Biochemist: The target is an archaeal PRC-barrel domain-containing protein, possibly just one domain of it, and the binder is a nanobody.

Target sequence: MVPTTFGRELLGRDVVDASNDKLGTMADFCVDMDTGSIVSLLVVIDQGIDPKFLPWPTSEGLLSVPVSEVAKIGSAIQLTR

Starting nanobody: QVQLQESGGGLVQPGGSLRLSCAASGFTSNVLYSNWVRQAPGEGREWVSSIRWSSGSTYYADSVKGRFTIARDNVKNTLYLLMDSLKSDDTAVYYCARLEKYDDDIGRHRQSWGQGTQVTVSS

Predicted structure:
């Protein structure tokens, strides 16, 4: 069985690190316009976290997490680290 | 409250090295990420490097990758930044910054900045 889902089903899921600590909420995808590949997840950072305390840059006020950081997509989106 | 104190800054020539330390007073069990952030004169704060405290995973800004090394010592509750091959563009005040786990009692993540240590790279 191919583990696929619709992009909209991921919106609103918690984004958690490897220790299940919540970082934020899935809000959007960043897509490479030359290839059509999804290059990063755009995450609304948990309320009150200054993005300077996290290791990924922001884009338009959202945390830009490279897709290579994703370990597992379940009820939450779990990052590798 | 957790208090962070940086040390190890100074004046060096281009190509030189420095090791920064950031000592924390308080419990060590609540840390998510520890970070180095720098501020050059007249500039905003620029993220430099982070470490995921539990796993030791490290992250670097492109401008310092290959030259700087972040490390932590869980026993001493101390964050380090080893800076090699320093350039004039590295001149800044360097701050450590600590992000803690969500605290149910206050409904937020505690976030702490140190006071900063000056690094000056000049010929």
């Amino acid at each position: 069985m191919v583990p696929t889902t619709f992009g909209r089903e991921l919106l609103g899921r918690d984004v958690v690190d490897a220790s299940n600590d919540k970082l934020g909420t899935m809000a959007d995808f960043c897509v490479d316009m030359d290839t059509g590949s999804i290059v990063s997840l755009l995450v609304v950072i948990d309320q009150g976290i200054d993005p300077k305390f996290l290791p990924w840059p922001t884009s338009e006020g959202l945390l830009s997490v490279p897709v290579s950081e994703v370990a597992k997509i379940g009820s939450a989106i779990q990052l590798t680290r | 409250q957790v208090q962070l104190q940086e040390s190890g800054g100074g004046l060096v020539q281009p190509g030189g090295s420095l090791r920064l330390s950031c000592a924390a007073s308080g419990f060590t069990s609540n840390v998510l990420y520890s970070n180095w952030v720098r501020q050059a004169p007249g500039e905003g704060r620029e993220w430099v490097s982070s470490i995921r405290w539990s796993s030791g995973s490290t992250y670097y800004a492109d401008s310092v990758k290959g030259r700087f090394t972040i490390a932590r010592d869980n026993v001493k509750n101390t964050l380090y930044l080893l800076m090699d091959s320093l350039k004039s563009d590295d001149t800044a005040v360097y701050y450590c910054a600590r992000l803690e786990k969500y605290d149910d009692d206050i409904g937020r993540h505690r976030q702490s900045w140190g006071q900063g240590t000056q690094v000056t790279v000049s010929s």

What is the site like?

Structural biologist: It is mostly loops. The target offers a hydrophobic stretch, including Ile49, Phe53, Leu54 and Pro55, and a polar patch at Asp17, Ser19 and Asp21. Numbering is sequential along each chain, with no antibody scheme. Every structure and outcome here is computed, and none is measured.

Biochemist: Compare the Y59R plus L99F variant with the starting design: which is predicted to bind more tightly?

Structural biologist: The starting design, which remains the running best. Its CDR2 Tyr59 lies against target Pro55, Trp56 and Arg81, and its CDR3 Leu99 against target Ile49, Phe53 and Leu54. The variant has no reliable placement, and this step cannot separate the substitutions.

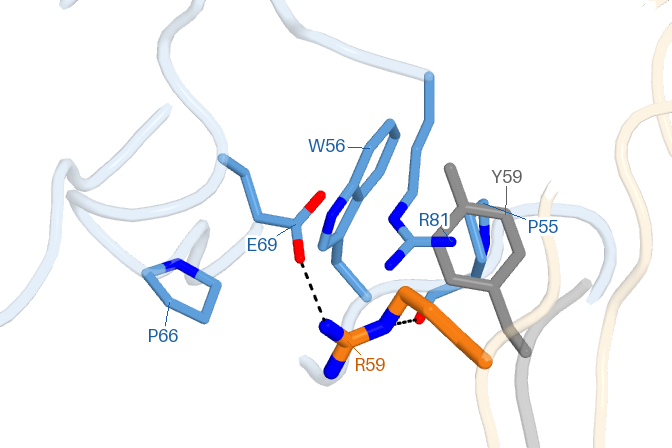
Y59R near target Pro55, Trp56 and Arg81, with the old side chain gray, the new one orange and target residues blue. Here and below, any dashes link polar atoms that lie close in one sampled model; the text counts only contacts that most of the models share.

Biochemist: Does H109R reduce predicted binding?

Structural biologist: Yes, it does. His109 in CDR3 rests on target Ile49, and with arginine the complex becomes uncertain. A flexible, charged chain may be a poor replacement for a ring against that hydrophobic residue.

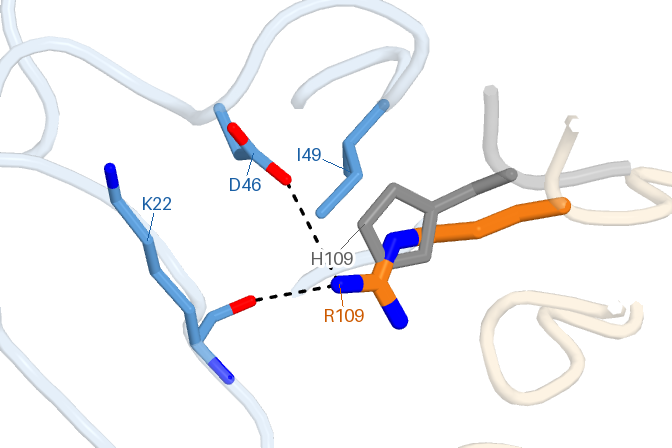
H109R with target Lys22, Asp46 and Ile49.

Biochemist: Assume L99F is introduced alone. Is binding predicted to drop?

Structural biologist: Yes, sharply, and no convincing complex forms. Phenylalanine is hydrophobic too, so I suspect shape: its rigid ring may not fit where the binder's leucine meets target Ile49, Phe53 and Leu54.

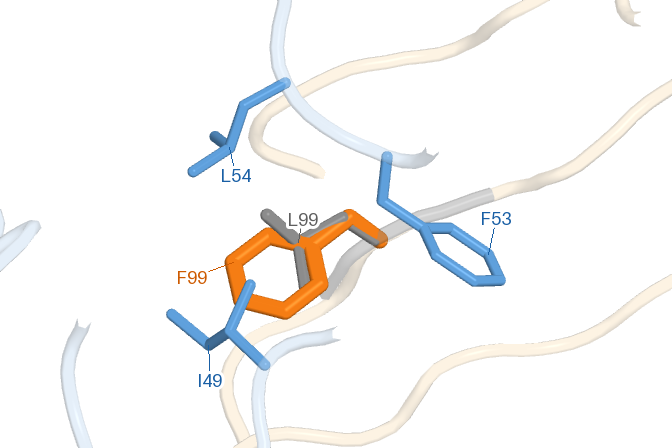
L99F laid onto the earlier pose, with target Ile49, Phe53 and Leu54.

Biochemist: Between S50D and the running best, which is expected to bind more tightly?

Structural biologist: The S50D variant, which becomes the running best. Ser50 in CDR2 touches target Pro55, whereas the aspartate has no steady partner. Elsewhere, binder Tyr33 trades packing on target Leu54 and Pro55 for a hydrogen bond to Asp17, and binder Arg52 loses its salt bridge to that aspartate. Binder His109 gains a hydrogen bond to target Asp21, and binder Gln111 settles against target Asp50. Any benefit seems indirect, through this rearrangement.

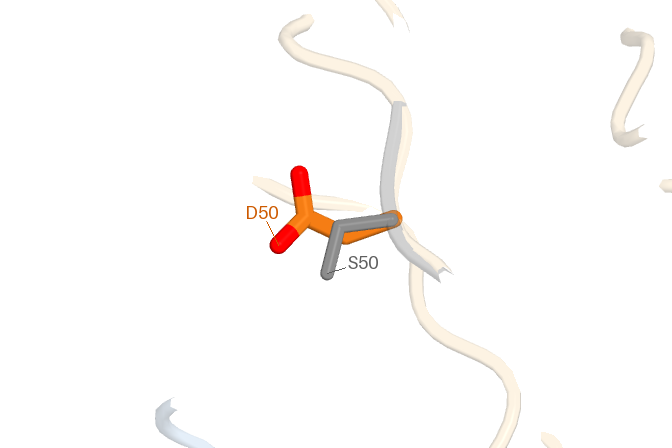
S50D, with the old binder laid onto the new pose.

Biochemist: Do S54Y and A97V together reduce predicted binding?

Structural biologist: Yes, greatly. Ser54 in CDR2 only grazes target Ser19, while Ala97 in CDR3 sits against target Phe53. The variant cannot be placed reliably. Valine's branch may crowd the target ring, but the bulky tyrosine could also be responsible.

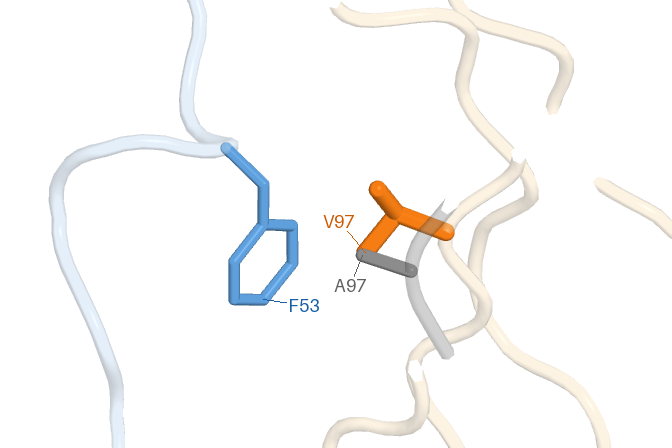
A97V with target Phe53.

Biochemist: Suppose S55T is introduced. Is binding predicted to drop?

Structural biologist: No, it is predicted to stay about level, and the substitution is not kept. Ser55 in CDR2 has no lasting contact, and threonine just brushes target Ser19. An extra methyl group at the rim seems to matter little.

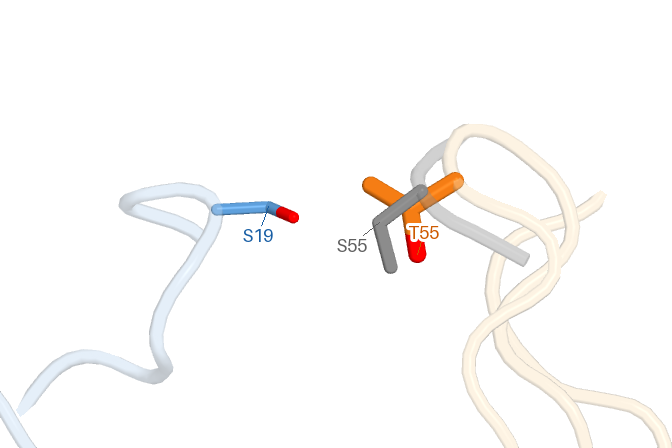
S55T with target Ser19.

Biochemist: Compare K101N plus Q111Y with the running best: which has the tighter modelled binding?

Structural biologist: The running best, by far. In its CDR3, Lys101 forms a salt bridge with target Asp21, and Gln111 lies against target Asp50, hydrogen-bonding to its backbone. The variant finds no dependable pose, perhaps through lost charge, added bulk or both.

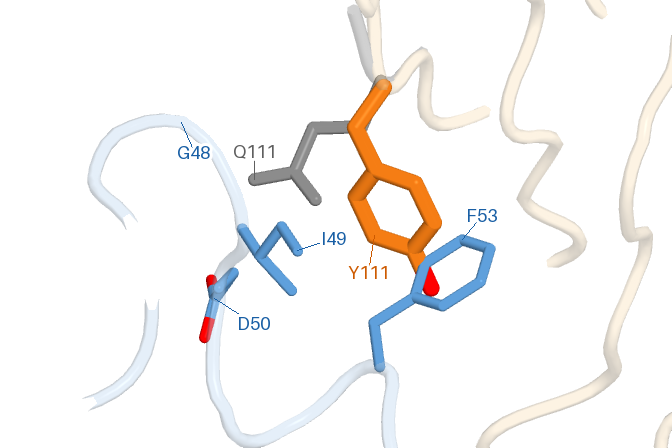
Q111Y laid onto the earlier pose, with target Gly48, Ile49, Asp50 and Phe53.

Biochemist: Does S34M with S55D reduce predicted binding?

Structural biologist: Yes, severely, leaving no clear binding mode. Neither Ser34 in CDR1 nor Ser55 in CDR2 steadily touches the target, so the contacts do not explain this.

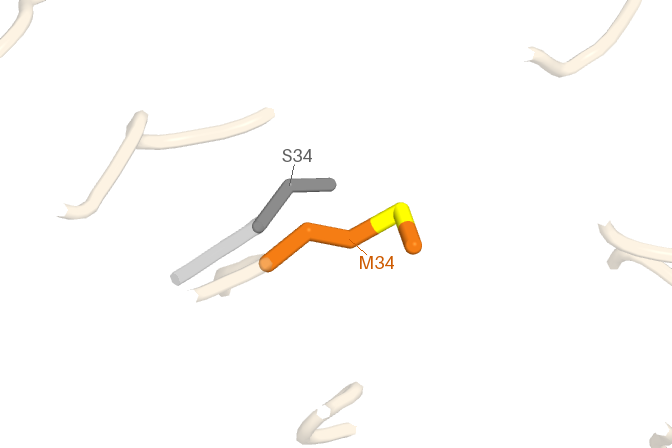
S34M in the nanobody.

Biochemist: Assume D104K is introduced. Is binding expected to fall?

Structural biologist: No, it is expected to hold roughly level, and the running best stays. Neither residue at this CDR3 position keeps a target contact. Binder Tyr33 regains target Leu54, while binder Lys101 and His109 lose their bonds to target Asp21 and binder Gln111 loses its packing on target Asp50. Those bonds to Asp21 may therefore be dispensable.

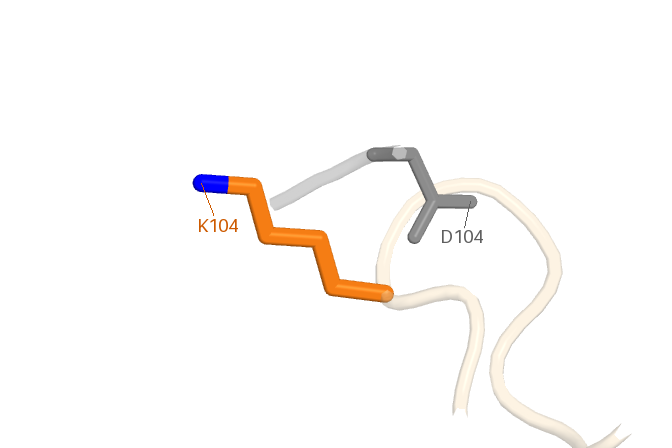
D104K, with the old binder laid onto the new pose.

Biochemist: Which is predicted to bind more tightly, N35E plus S54D or the running best?

Structural biologist: The running best, by a wide margin. Asn35 in CDR1 both touches target Phe53 and hydrogen-bonds to its backbone, while binder Ser54 skims target Ser19. The variant's position is unresolved. Glutamate cannot donate a hydrogen bond as asparagine can, and the new aspartate may be repelled by the target's acidic patch. Either could matter.

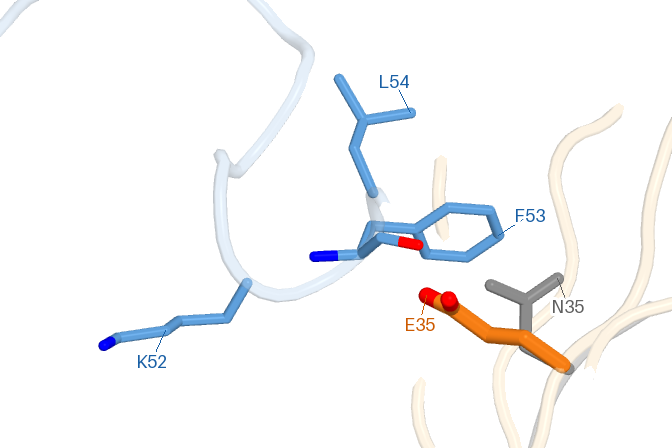
N35E laid onto the earlier pose, with target Lys52, Phe53 and Leu54.

Biochemist: Do R52L and L99M reduce computed binding?

Structural biologist: Yes, by a lot. In the running best, Arg52 in CDR2 leans on target Arg81, and binder Leu99 on target Phe53. No credible complex emerges for the variant. It loses a positive charge near the acidic patch and reshapes a hydrophobic contact, and I cannot apportion the effect.

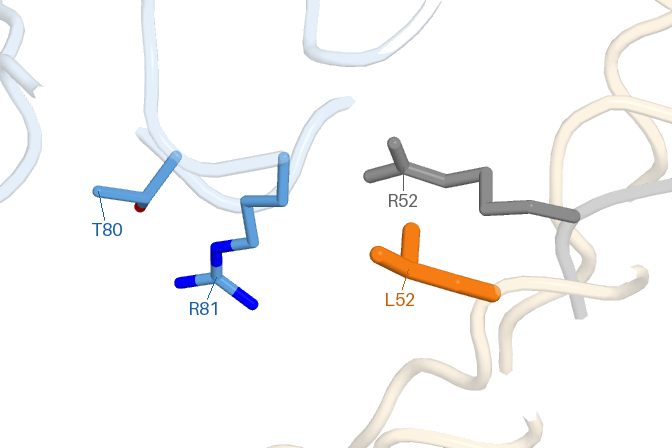
R52L with target Thr80 and Arg81.

Biochemist: Suppose the step is N35S with K101F. Is binding predicted to drop?

Structural biologist: Yes, steeply, with no trustworthy pose. Serine may be too short to replace binder Asn35 at the backbone of target Phe53, and phenylalanine cannot reproduce binder Lys101's salt bridge to target Asp21. Neither change is isolated.

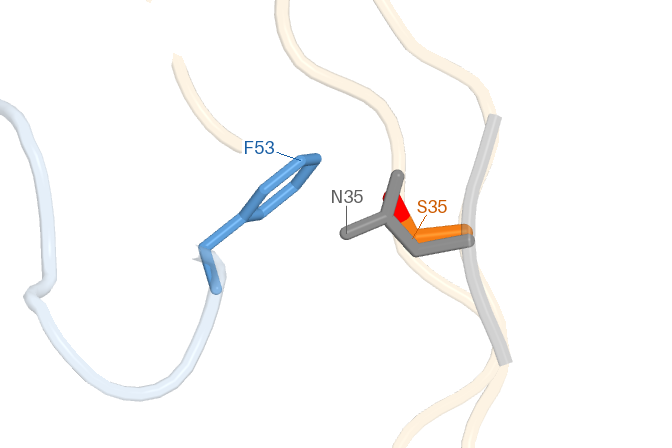
N35S with target Phe53.

Biochemist: Compare A97W with the running best: which is expected to bind more tightly?

Structural biologist: The running best, by a long way. Binder Ala97 reaches target Phe53 with just a methyl group, and the tryptophan variant has no settled placement. There is probably little spare room here, which would also fit the earlier pair containing A97V.

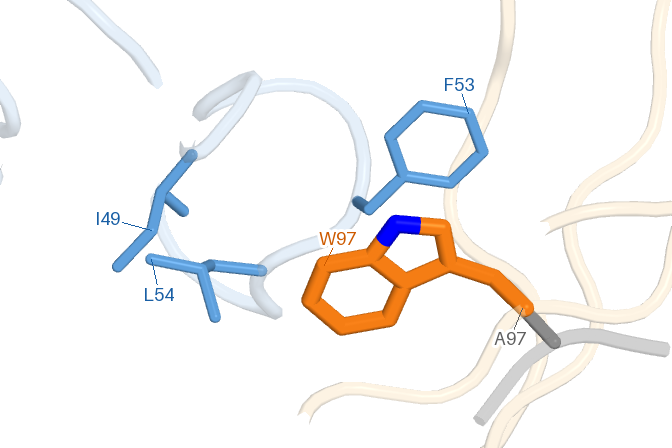
A97W with target Ile49, Phe53 and Leu54.

Biochemist: Does K101V with Q111W reduce predicted binding?

Structural biologist: Yes, heavily, and the pose is again uncertain. Valine removes the charge facing target Asp21, while tryptophan puts a large ring where glutamine meets the backbone of target Asp50. This resembles K101N with Q111Y and has the same ambiguity.

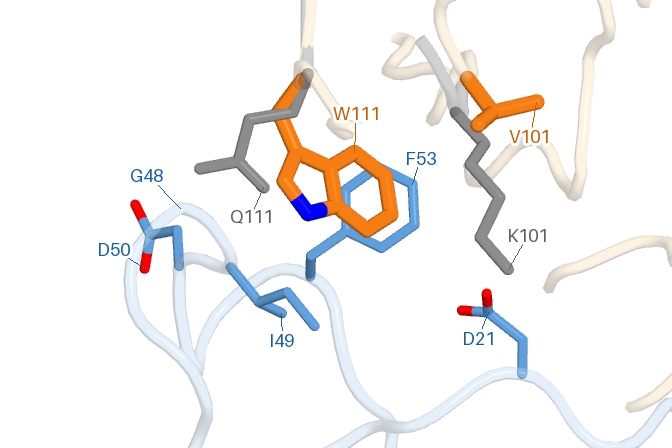
Q111W and K101V laid onto the earlier pose, with target Asp21, Gly48, Ile49, Asp50 and Phe53.

Biochemist: Assume L99R is introduced. Is binding predicted to fall?

Structural biologist: Yes, drastically. Binder Leu99 nestles against target Phe53, and the arginine variant cannot be positioned with confidence. Burying a long, charged side chain against that hydrophobic surface is probably costly.

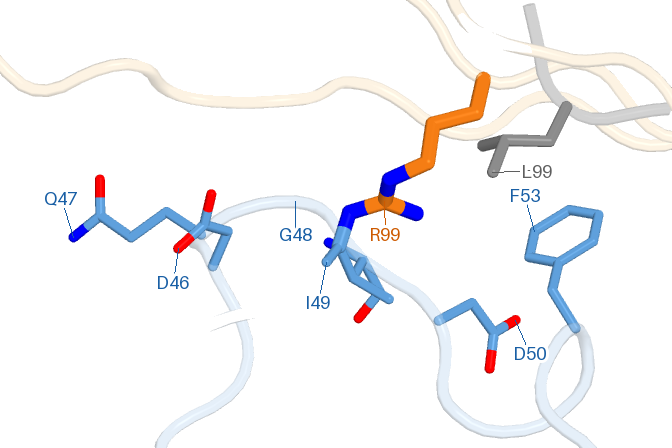
L99R with target Asp46, Ile49, Asp50 and Phe53.

Biochemist: Between Q111G and the running best, which has the tighter predicted binding?

Structural biologist: The Q111G variant, so the running best now carries S50D and Q111G. Glycine gives up glutamine's contacts with target Asp50 and only grazes target Gly48 and Phe53. However, binder His109 now rests on target Gly48, and framework Trp113 hydrogen-bonds to target Asp50, though binder Asn35 loses its packing on Phe53. Removing the side chain may let CDR3 settle against this loop, consistent with both pairs that put a large ring here faring badly.

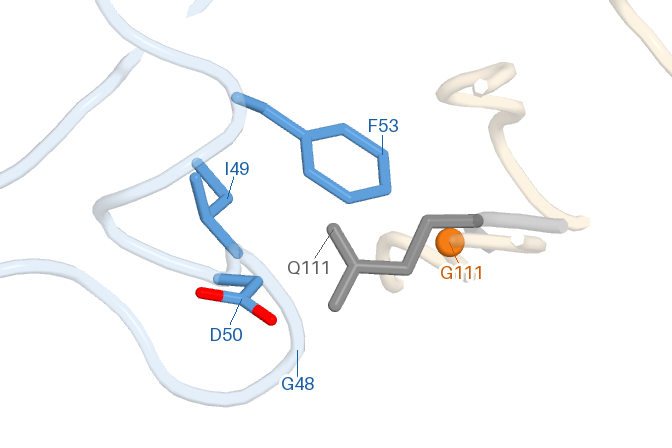
Q111G with target Gly48, Ile49, Asp50 and Phe53.

Biochemist: On this background, does L99F reduce predicted binding?

Structural biologist: Yes, greatly again. Binder Leu99 still contacts target Phe53, and phenylalanine still yields no reliable complex. Whatever room the glycine creates apparently does not accommodate this ring.

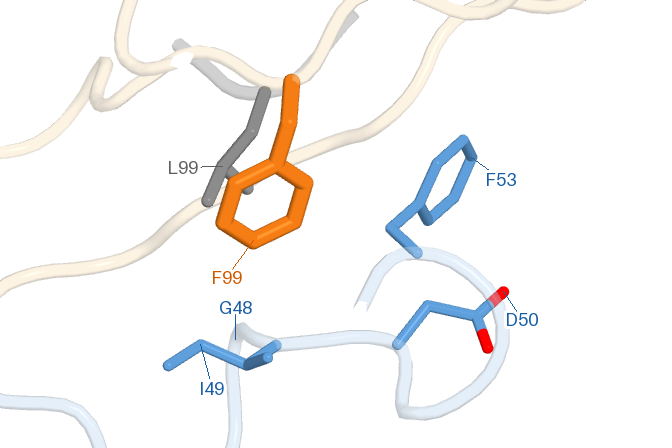
L99F with target Gly48, Ile49, Asp50 and Phe53.

Biochemist: Suppose D50S and H109Y are introduced together. Is binding predicted to drop?

Structural biologist: No, it is predicted to rise, and both are kept. The restored binder Ser50 touches target Pro55 again. Binder Tyr109 keeps histidine's contact with target Ile49, gives up those with Gly48 and Asp21, and hydrogen-bonds to the backbone of target Lys22. Its ring and hydroxyl seem suited to spanning the hydrophobic and polar parts of the site.

Binder Tyr33 also recovers its packing on target Leu54 and Pro55, as does binder Asn35 on target Phe53. In the framework, Arg45 leaves target Lys52, Trp47 leaves target Leu54, and Trp113 loses its bond to target Asp50. Neither substitution can take sole credit.

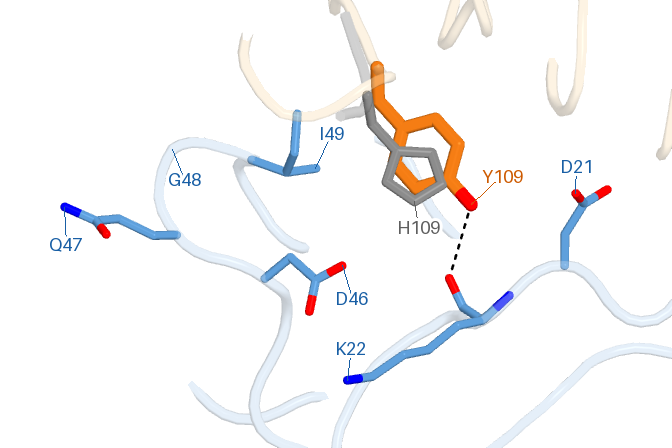
H109Y with target Asp21, Lys22, Gly48 and Ile49.

Biochemist: Which design is best overall?

Structural biologist: That one, which is predicted to bind far better than the start. With position 50 back to serine, it differs only by H109Y and Q111G.

Final nanobody: QVQLQESGGGLVQPGGSLRLSCAASGFTSNVLYSNWVRQAPGEGREWVSSIRWSSGSTYYADSVKGRFTIARDNVKNTLYLLMDSLKSDDTAVYYCARLEKYDDDIGRYRGSWGQGTQVTVSS

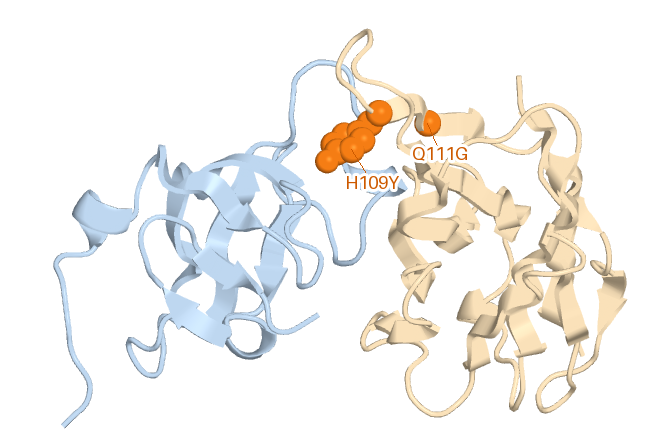
The whole final complex, with the target pale blue, the binder pale orange and the side chains that differ from the start as orange spheres.

Biochemist: So what does this target want from a binder?

Structural biologist: The predictions favor a close fit around target Phe53, supplied by binder Asn35 with its backbone hydrogen bond, a small Ala97, an aliphatic Leu99 and an aromatic Trp113. Binder Tyr33, Trp47, Ser50 and Tyr59 surround target Pro55. Positive charges face the acidic patch, with binder Arg52 pairing with target Asp17 and Asp21, and binder Lys101 with Asp21. Support for Ala97 and Leu99 comes from single substitutions, whereas Asn35, Arg52, Tyr59 and Lys101 change only in pairs, and the case for Tyr33 and the tryptophans rests on contacts alone.

Further along CDR3, the predictions favor glycine at 111 and, at least alongside binder Ser50, tyrosine at 109. They argue against bulk at binder position 97, phenylalanine or arginine at 99, arginine at 109 and, less certainly, large rings at 111.